# Fitting a minibinder to an aspartate-rich surface

An aspartate sat on one of the target's helices, with an arginine as its next-door neighbour and the binder's own arginines reaching across to pair with it. The target was a bacterial 4-carboxymuconolactone decarboxylase, and the binder was a helical miniprotein of 64 residues. All structures and outcomes here came from a structural model, so they are plausible predictions that no experiment has checked.

Target sequence: MNDEQFDKGLKVRREVMGDAFVDRALANLDDFTRPLQELVTGYAWGEIWTRPGLDRRTRSLLNLGMLAALNRGTEFKGHVRGALNNGCTREEIVEVLLQAAVYCGMPAGVEAFRNAKEVLDQIDTERRAADQA

Starting binder: SKEERMREILRDVLPRAIERLKAGRLTADLRQEDIDMARNIARRLAQYENMAETTAEVERLAAQ

Modelled complex:
């Protein structure tokens, strides 16, 4: 993994997931976690997310389905916000979660809806606060 | 080197981490995750360079 690919991936990761999410992930960077961050930031974000075959919007929706099926609540919530940052709509997120519930298990789908609602409520609160400032 | 690269990355994150502490203090919404982030960055950079002033600033902001 070279620095150029890492920087490319870091730029994409910040654009999709937001600075707060990325800063939190990088704040724990040390010799033990460095190989993981090179793989995540450099390869996943620098190589896979930049391929032209699927745009970022589509990749975000795909990730939501996979994370819901794997019951990865923490990562899933980050990617709900990431999907909205990427221009996905709340309606598209509903469609993905319905698909996952039917094909991957209703309990996983129910949990994914609960987690997504938590993020959407947070976003609505943030927007109301910003509108009142 | 790999160490120099990690230092660069952490130095890039640090100002935003500090700004989040300042924002939280200003809005009375200081979050533990923001405190932990700033402390972790300062601690890791302290392995390579003098971070006494920065660490004191982080602890002062966190004491609210």
């Amino acid at each position: 993994m070279n620095d150029e690919q890492f920087d490319k991936g870091l730029k994409v990761r910040r654009e999709v997931m937001g600075d707060a999410f990325v800063d939190r992930a990088l704040a724990n960077l040390d010799d033990f976690t460095r190989p993981l961050q090179e793989l995540v930031t450099g390869y996943a974000w620098g190589e896979i997310w930049t391929r032209p075959g699927l745009d970022r919007r589509t990749r975000s929706l795909l990730n939501l389905g996979m994370l819901a099926a794997l019951n990865r609540g923490t990562e899933f919530k980050g990617h709900v916000r990431g999907a909205l940052n990427n221009g996905c709509t709340r309606e598209e997120i509903v469609e993905v979660l319905l698909q996952a519930a039917v094909y991957c298990g209703m309990p996983a789908g129910v949990e994914a809806f609960r987690n997504a609602k938590e993020v959407l409520d947070q976003i609505d609160t943030e927007r109301r606060a910003a509108d009142q400032a | 080197s790999k160490e120099e690269r990690m230092r660069e990355i952490l130095r890039d994150v640090l100002p935003r981490a500090i700004e989040r502490l300042k924002a939280g203090r200003l809005t009375a919404d200081l979050r533990q995750e923001d405190i932990d982030m700033a402390r972790n960055i300062a601690r890791r950079l302290a392995q390579y360079e003098n971070m006494a002033e920065t660490t004191a600033e982080v602890e002062r902001l966190a004491a609210q």

That aspartate was target D23. The binder's first helix ran past it and over a hydrophobic patch of target F6, L26 and L29, while the second helix lay against target R24 and A27. Each step below changed the parent sequence, meaning the best design up to that point. Residues belong to the binder unless labelled as the target's.

## Along the two binder helices

The first step, R16→K, underperformed the starting design in silico. R16 had formed a salt bridge with target D23 and rested against target D19, despite the nearby positive charge of target R14. The lysine variant could not be placed reliably, so its contacts were unknown. Since lysine kept the charge, arginine's reach or its broad hydrogen-bonding tip may have mattered.

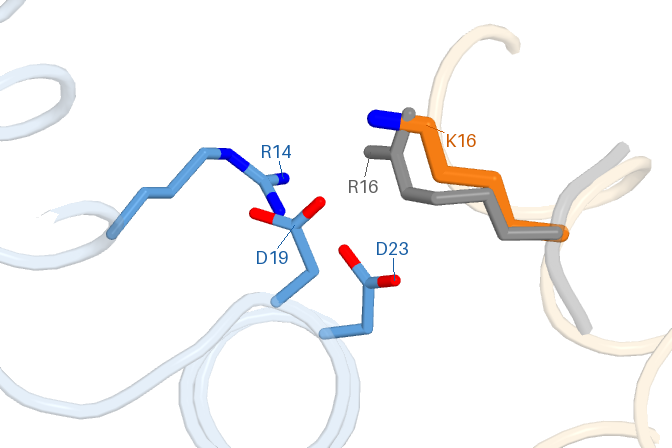
R16→K beside target R14, D19 and D23, with the old side chain in gray, the new one in orange and target residues in blue. Each close-up shows one of several predicted models, with close polar atoms joined by dashes; the discussion ignores those that don't recur across predictions.

With M6→Q, predicted affinity rose. Methionine had lain against target L29, D30 and R34. Glutamine stayed against target L29 and D30 and added a hydrogen bond to target D31, suggesting that this acidic loop suited a side chain of similar length with a polar end. Elsewhere, V13 lost touch with target L26, and E3 came close to target D31. Q6 became part of the parent sequence.

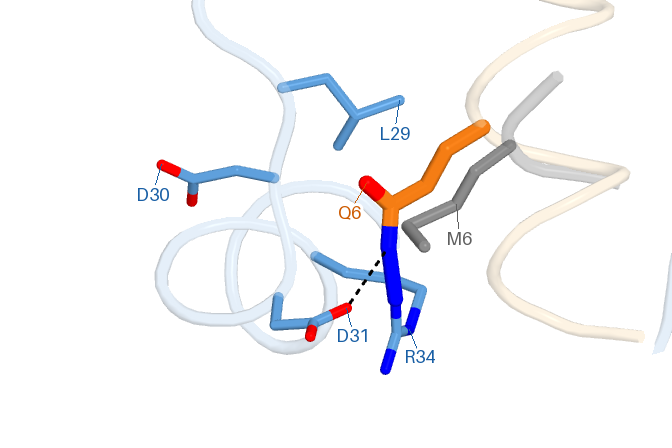
M6→Q with target L29, D30, D31 and R34.

On the second helix, I41→V left predicted affinity about where it was. Valine, a carbon shorter, still met target A27. Q6 gained a hydrogen bond to target R34, while D12 lost its salt bridge to target R14 and R20 fitted less closely against target D23. The parent sequence kept isoleucine.

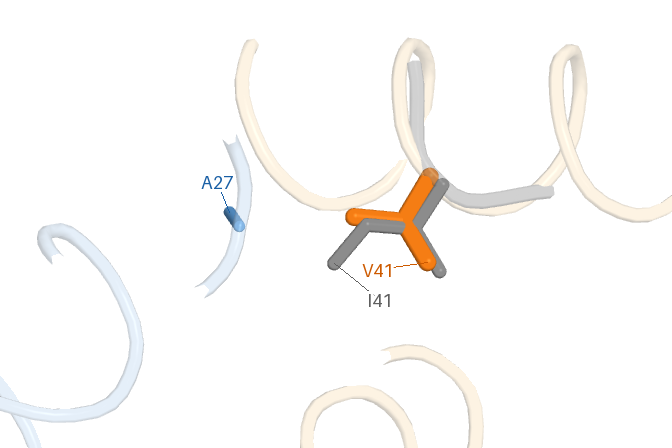
I41→V next to target A27.

Back on the first helix, R5→H outperformed the parent sequence in silico by a wide margin. Arginine had made salt bridges with target D3 and D7. Histidine held the same partners through hydrogen bonds, added one to target R34 and settled against target F6. Nearby, K2 gained a salt bridge with target E38 and was no longer close to the positive charge of target R34.

A compact ring that can both donate and accept hydrogen bonds plausibly matched this mix of acidic, basic and aromatic neighbours better than a long cation did. H5 was carried forward alongside Q6.

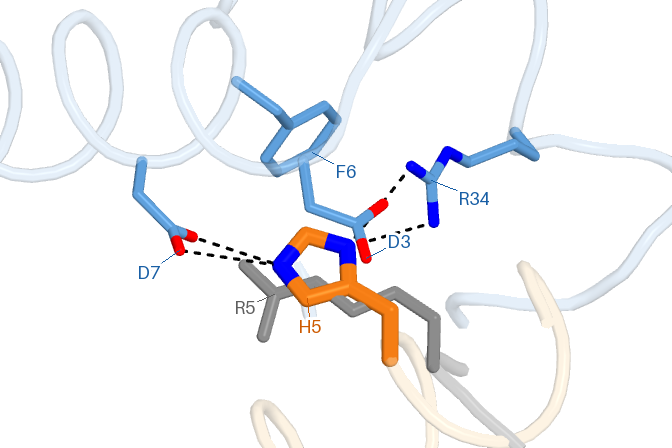
R5→H among target D3, F6, D7 and R34.

## Around target R24 and A27

M37→L made no real difference to predicted affinity and was not kept. Leucine leaned on target R24 and A27 just as methionine had, so either hydrophobic shape seemed able to cover this spot.

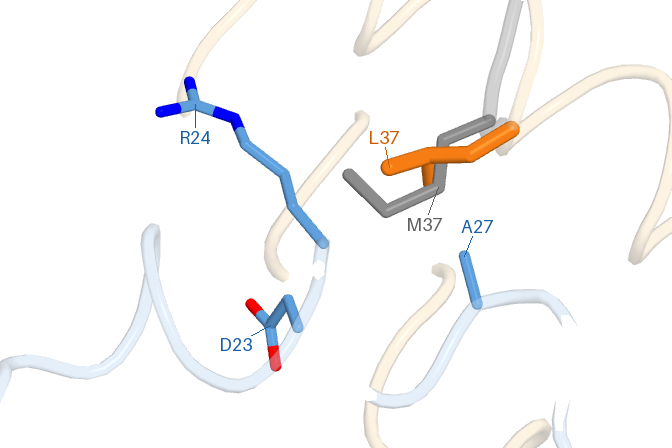
M37→L with target D23, R24 and A27.

Predicted affinity fell sharply with A17→H. Alanine had made no lasting contact with the target, whereas histidine pressed against target D23 and R24 and hydrogen-bonded to the backbone of target D23. Meanwhile, R16 lost its salt bridge to target D23 and paired with target D19 instead. The bulky ring may have gained its contacts at the expense of a more useful one next door. Alanine stayed.

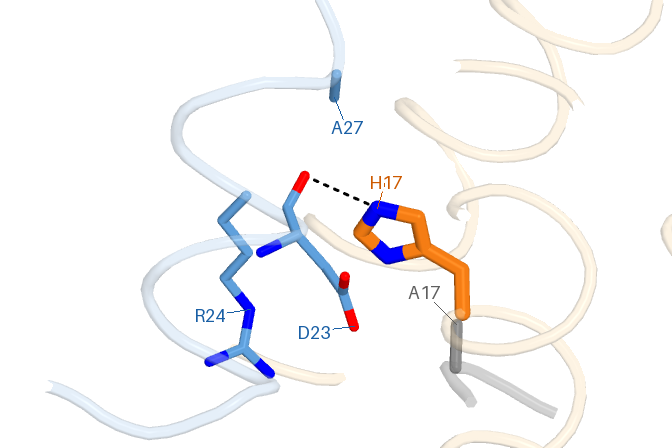
A17→H beside target D23, R24 and A27.

The next step, L30→N, performed on a par with the parent sequence in silico. Both side chains lay against target R24, which suggested that this contact did not require a hydrophobic residue. L30 was retained.

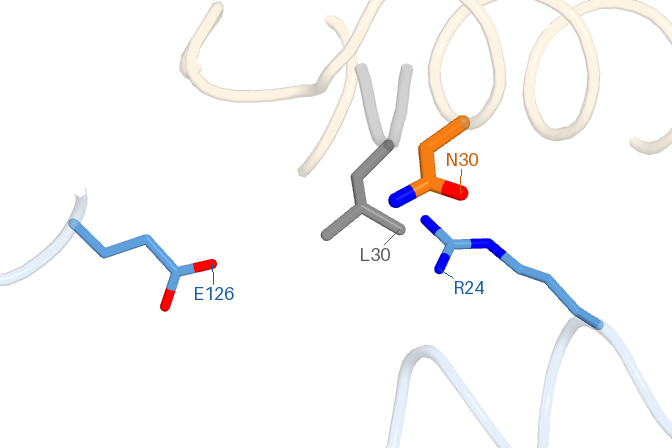
L30→N with target R24 and E126.

I41→V was then tried on the parent sequence that carried H5, and it underperformed in silico. Isoleucine had only grazed target A27. Valine made fuller contact there, and R44 gained a hydrogen bond to the same residue's backbone, so the contacts did not explain the decline. The change was dropped. Its earlier neutral result suggested that its effect depended on the rest of the sequence.

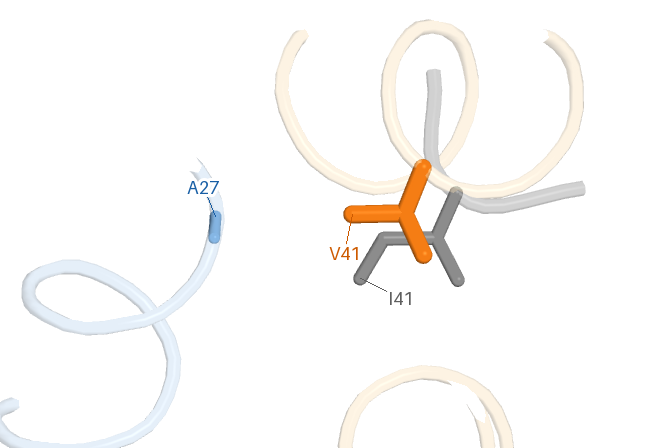
I41→V and the neighbouring target A27.

## The binder's loop and the helices on either side

D29→E, early in the second helix, held predicted affinity steady. Neither acid made a persistent contact with the target, and the charge was unchanged, so the parent sequence stayed as it was.

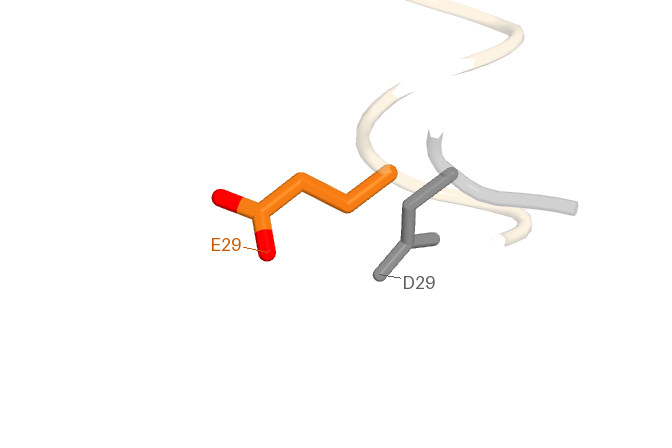
D29→E, with no target residue near enough to draw.

In the loop, R25→K also came out level in silico and was not adopted. Arginine had just brushed target A130, near the end of that chain. Lysine sat more firmly against it and preserved the positive charge, with no evident benefit.

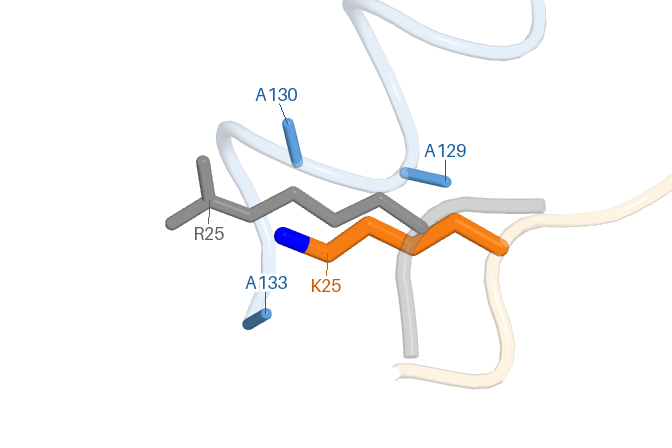
R25→K near target A129, A130 and A133.

R16→T, on the first helix, sent predicted affinity steeply down. The change removed the arginine that lay against target D19 and formed a salt bridge with target D23, and the model found no dependable arrangement for the new complex. Short, uncharged threonine probably could not replace that pairing. Taken with the lysine result, this pointed to a preference for arginine itself, which was kept.

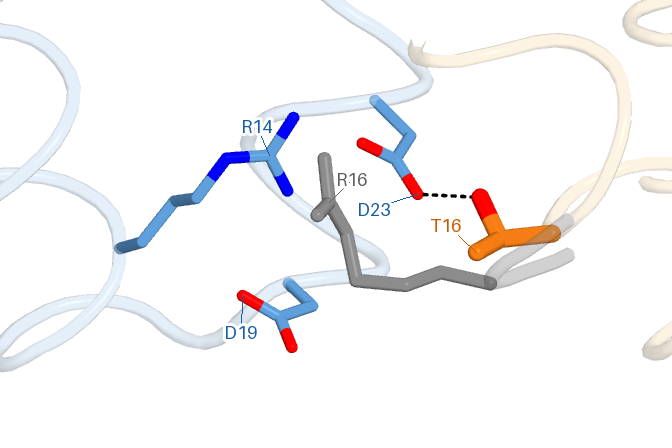
R16→T with target R14, D19 and D23.

The variant with R25→I heavily underperformed in silico and was set aside. Isoleucine lost the light touch on target A130, which alone seemed too little to explain the drop. Contacts also shifted farther away: R16 loosened against target D23 and L30 left target R24, while I9 met target L26. A branched, hydrophobic residue may have altered the loop and the binder's seating in a way that flexible, charged lysine had not.

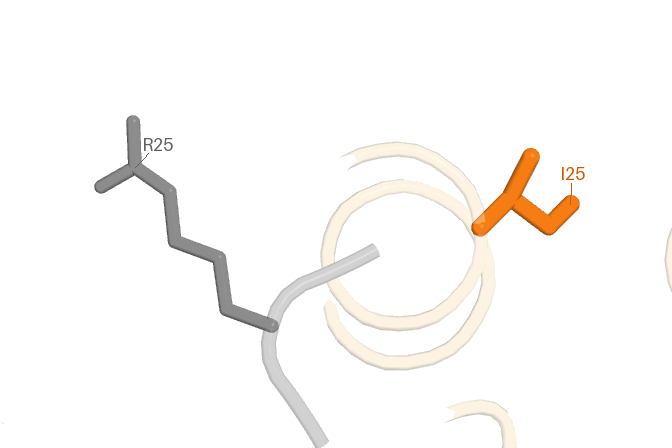
R25→I, with the old binder laid onto the new pose and no target residue close enough to draw.

A17→P brought a large fall in predicted affinity. Neither residue had a stable target contact, but proline lacks the backbone NH that a helix uses for hydrogen bonding, and it probably distorted this one. R16 shifted toward target R14 and paired with target D19, as it had beside histidine, and R20 lost its snug fit against target D23. The parent sequence again kept alanine.

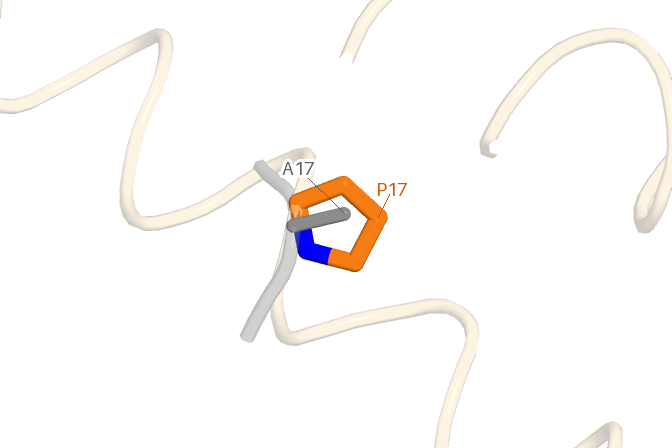
A17→P, with no target residue within drawing distance.

## Beside target D31

Near the start of the first helix, E3→L lowered predicted affinity. Glutamate had sat close to target D31, a meeting of like charges that looked unfavorable. Leucine removed the charge but only skimmed that aspartate, perhaps leaving a greasy side chain in polar surroundings with little to bury against. It was not carried forward.

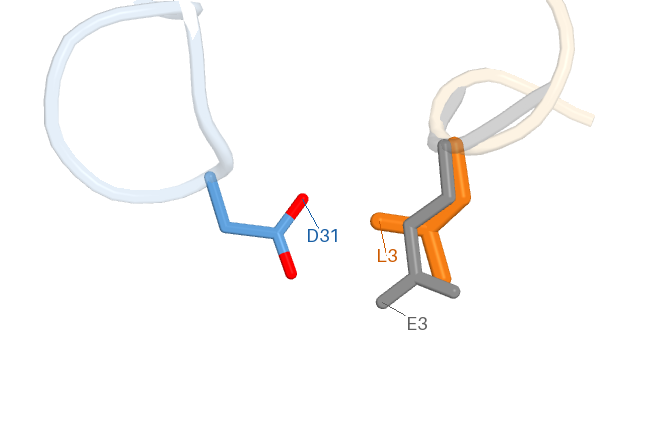
E3→L next to target D31.

At the same position, E3→Q roughly matched the parent sequence in silico. Glutamine rested on target D31 and hydrogen-bonded to it, and a backbone hydrogen bond appeared between K2 and target R34. These tidier contacts brought no clear gain, so E3 remained. Together, the two changes suggested that polarity mattered more here than charge.

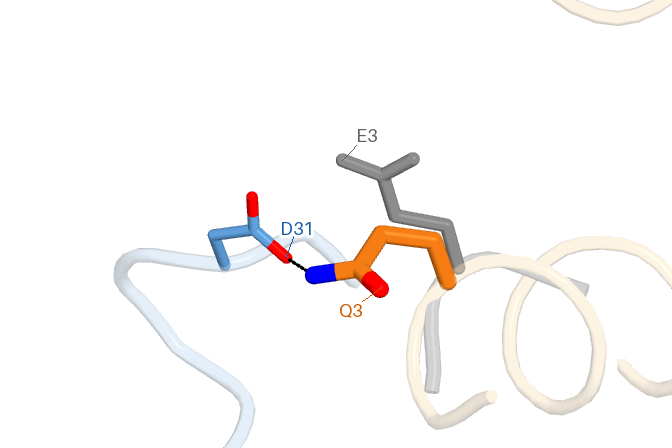
E3→Q alongside target D31.

## From the periphery to target D23

Predicted affinity hardly moved with Y48→H. Neither ring engaged the target consistently from this part of the second helix, and tyrosine was left in place.

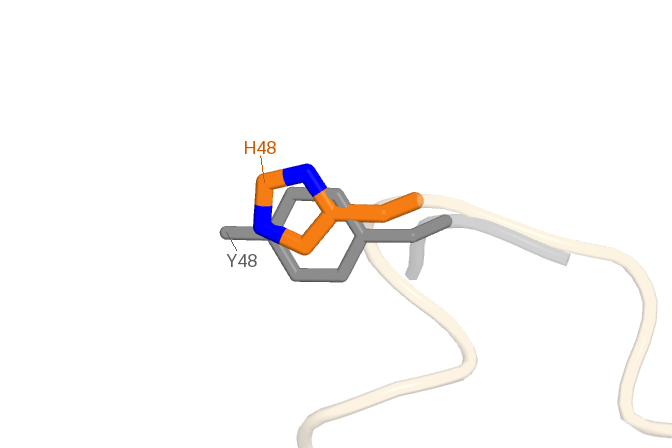
Y48→H, with no target residue close enough to show.

R20→F underperformed the parent sequence in silico by a long way and was discarded. Arginine had lain against target A20 and D23 and formed a salt bridge with the latter, although it also sat near the positive target R24. Phenylalanine kept only the contact with target A20, and R16 eased away from target D23 as well. Losing the grip on that aspartate apparently cost much more than relieving the repulsion could repay.

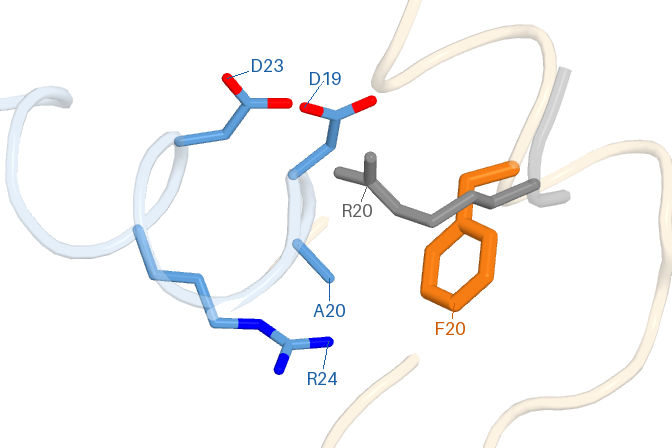
R20→F among target D19, A20, D23 and R24.

## What this surface asked of a binder

The best design overall carried R5→H/M6→Q. It far outperformed the starting design in silico, and its interface was predicted with confidence.

Final binder: SKEEHQREILRDVLPRAIERLKAGRLTADLRQEDIDMARNIARRLAQYENMAETTAEVERLAAQ

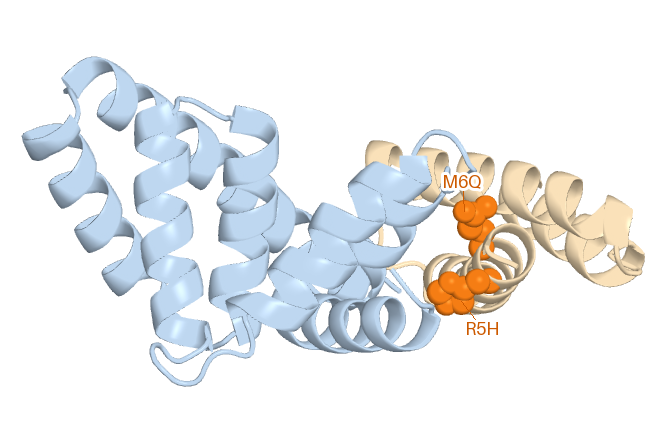
The whole final complex, with the target in pale blue, the binder in pale orange and the changed side chains H5 and Q6 as orange spheres.

The predictions favored a first helix anchored in two regions. Near its start, they preferred neutral side chains that could both pack and hydrogen-bond: histidine at position 5 among target D3, F6, D7 and R34, and glutamine at position 6 against the target loop from L29 to D31. Farther along, they favored arginines at positions 16 and 20, both paired with target D23, and a small, helix-friendly alanine at position 17. Between these regions, I9, L10 and V13 supplied nonpolar packing, though no step tested them.

The second helix appeared more tolerant. Position 37 accepted methionine or leucine against target R24 and A27, and positions 29, 30 and 48 each took the one alternative tried. Isoleucine was the safer choice at position 41.

The predictions also favored a polar residue at position 3 and a flexible, positive one at loop position 25. They argued against hydrophobic replacements at those two sites, against bulk or proline at position 17, and against giving up either arginine facing target D23.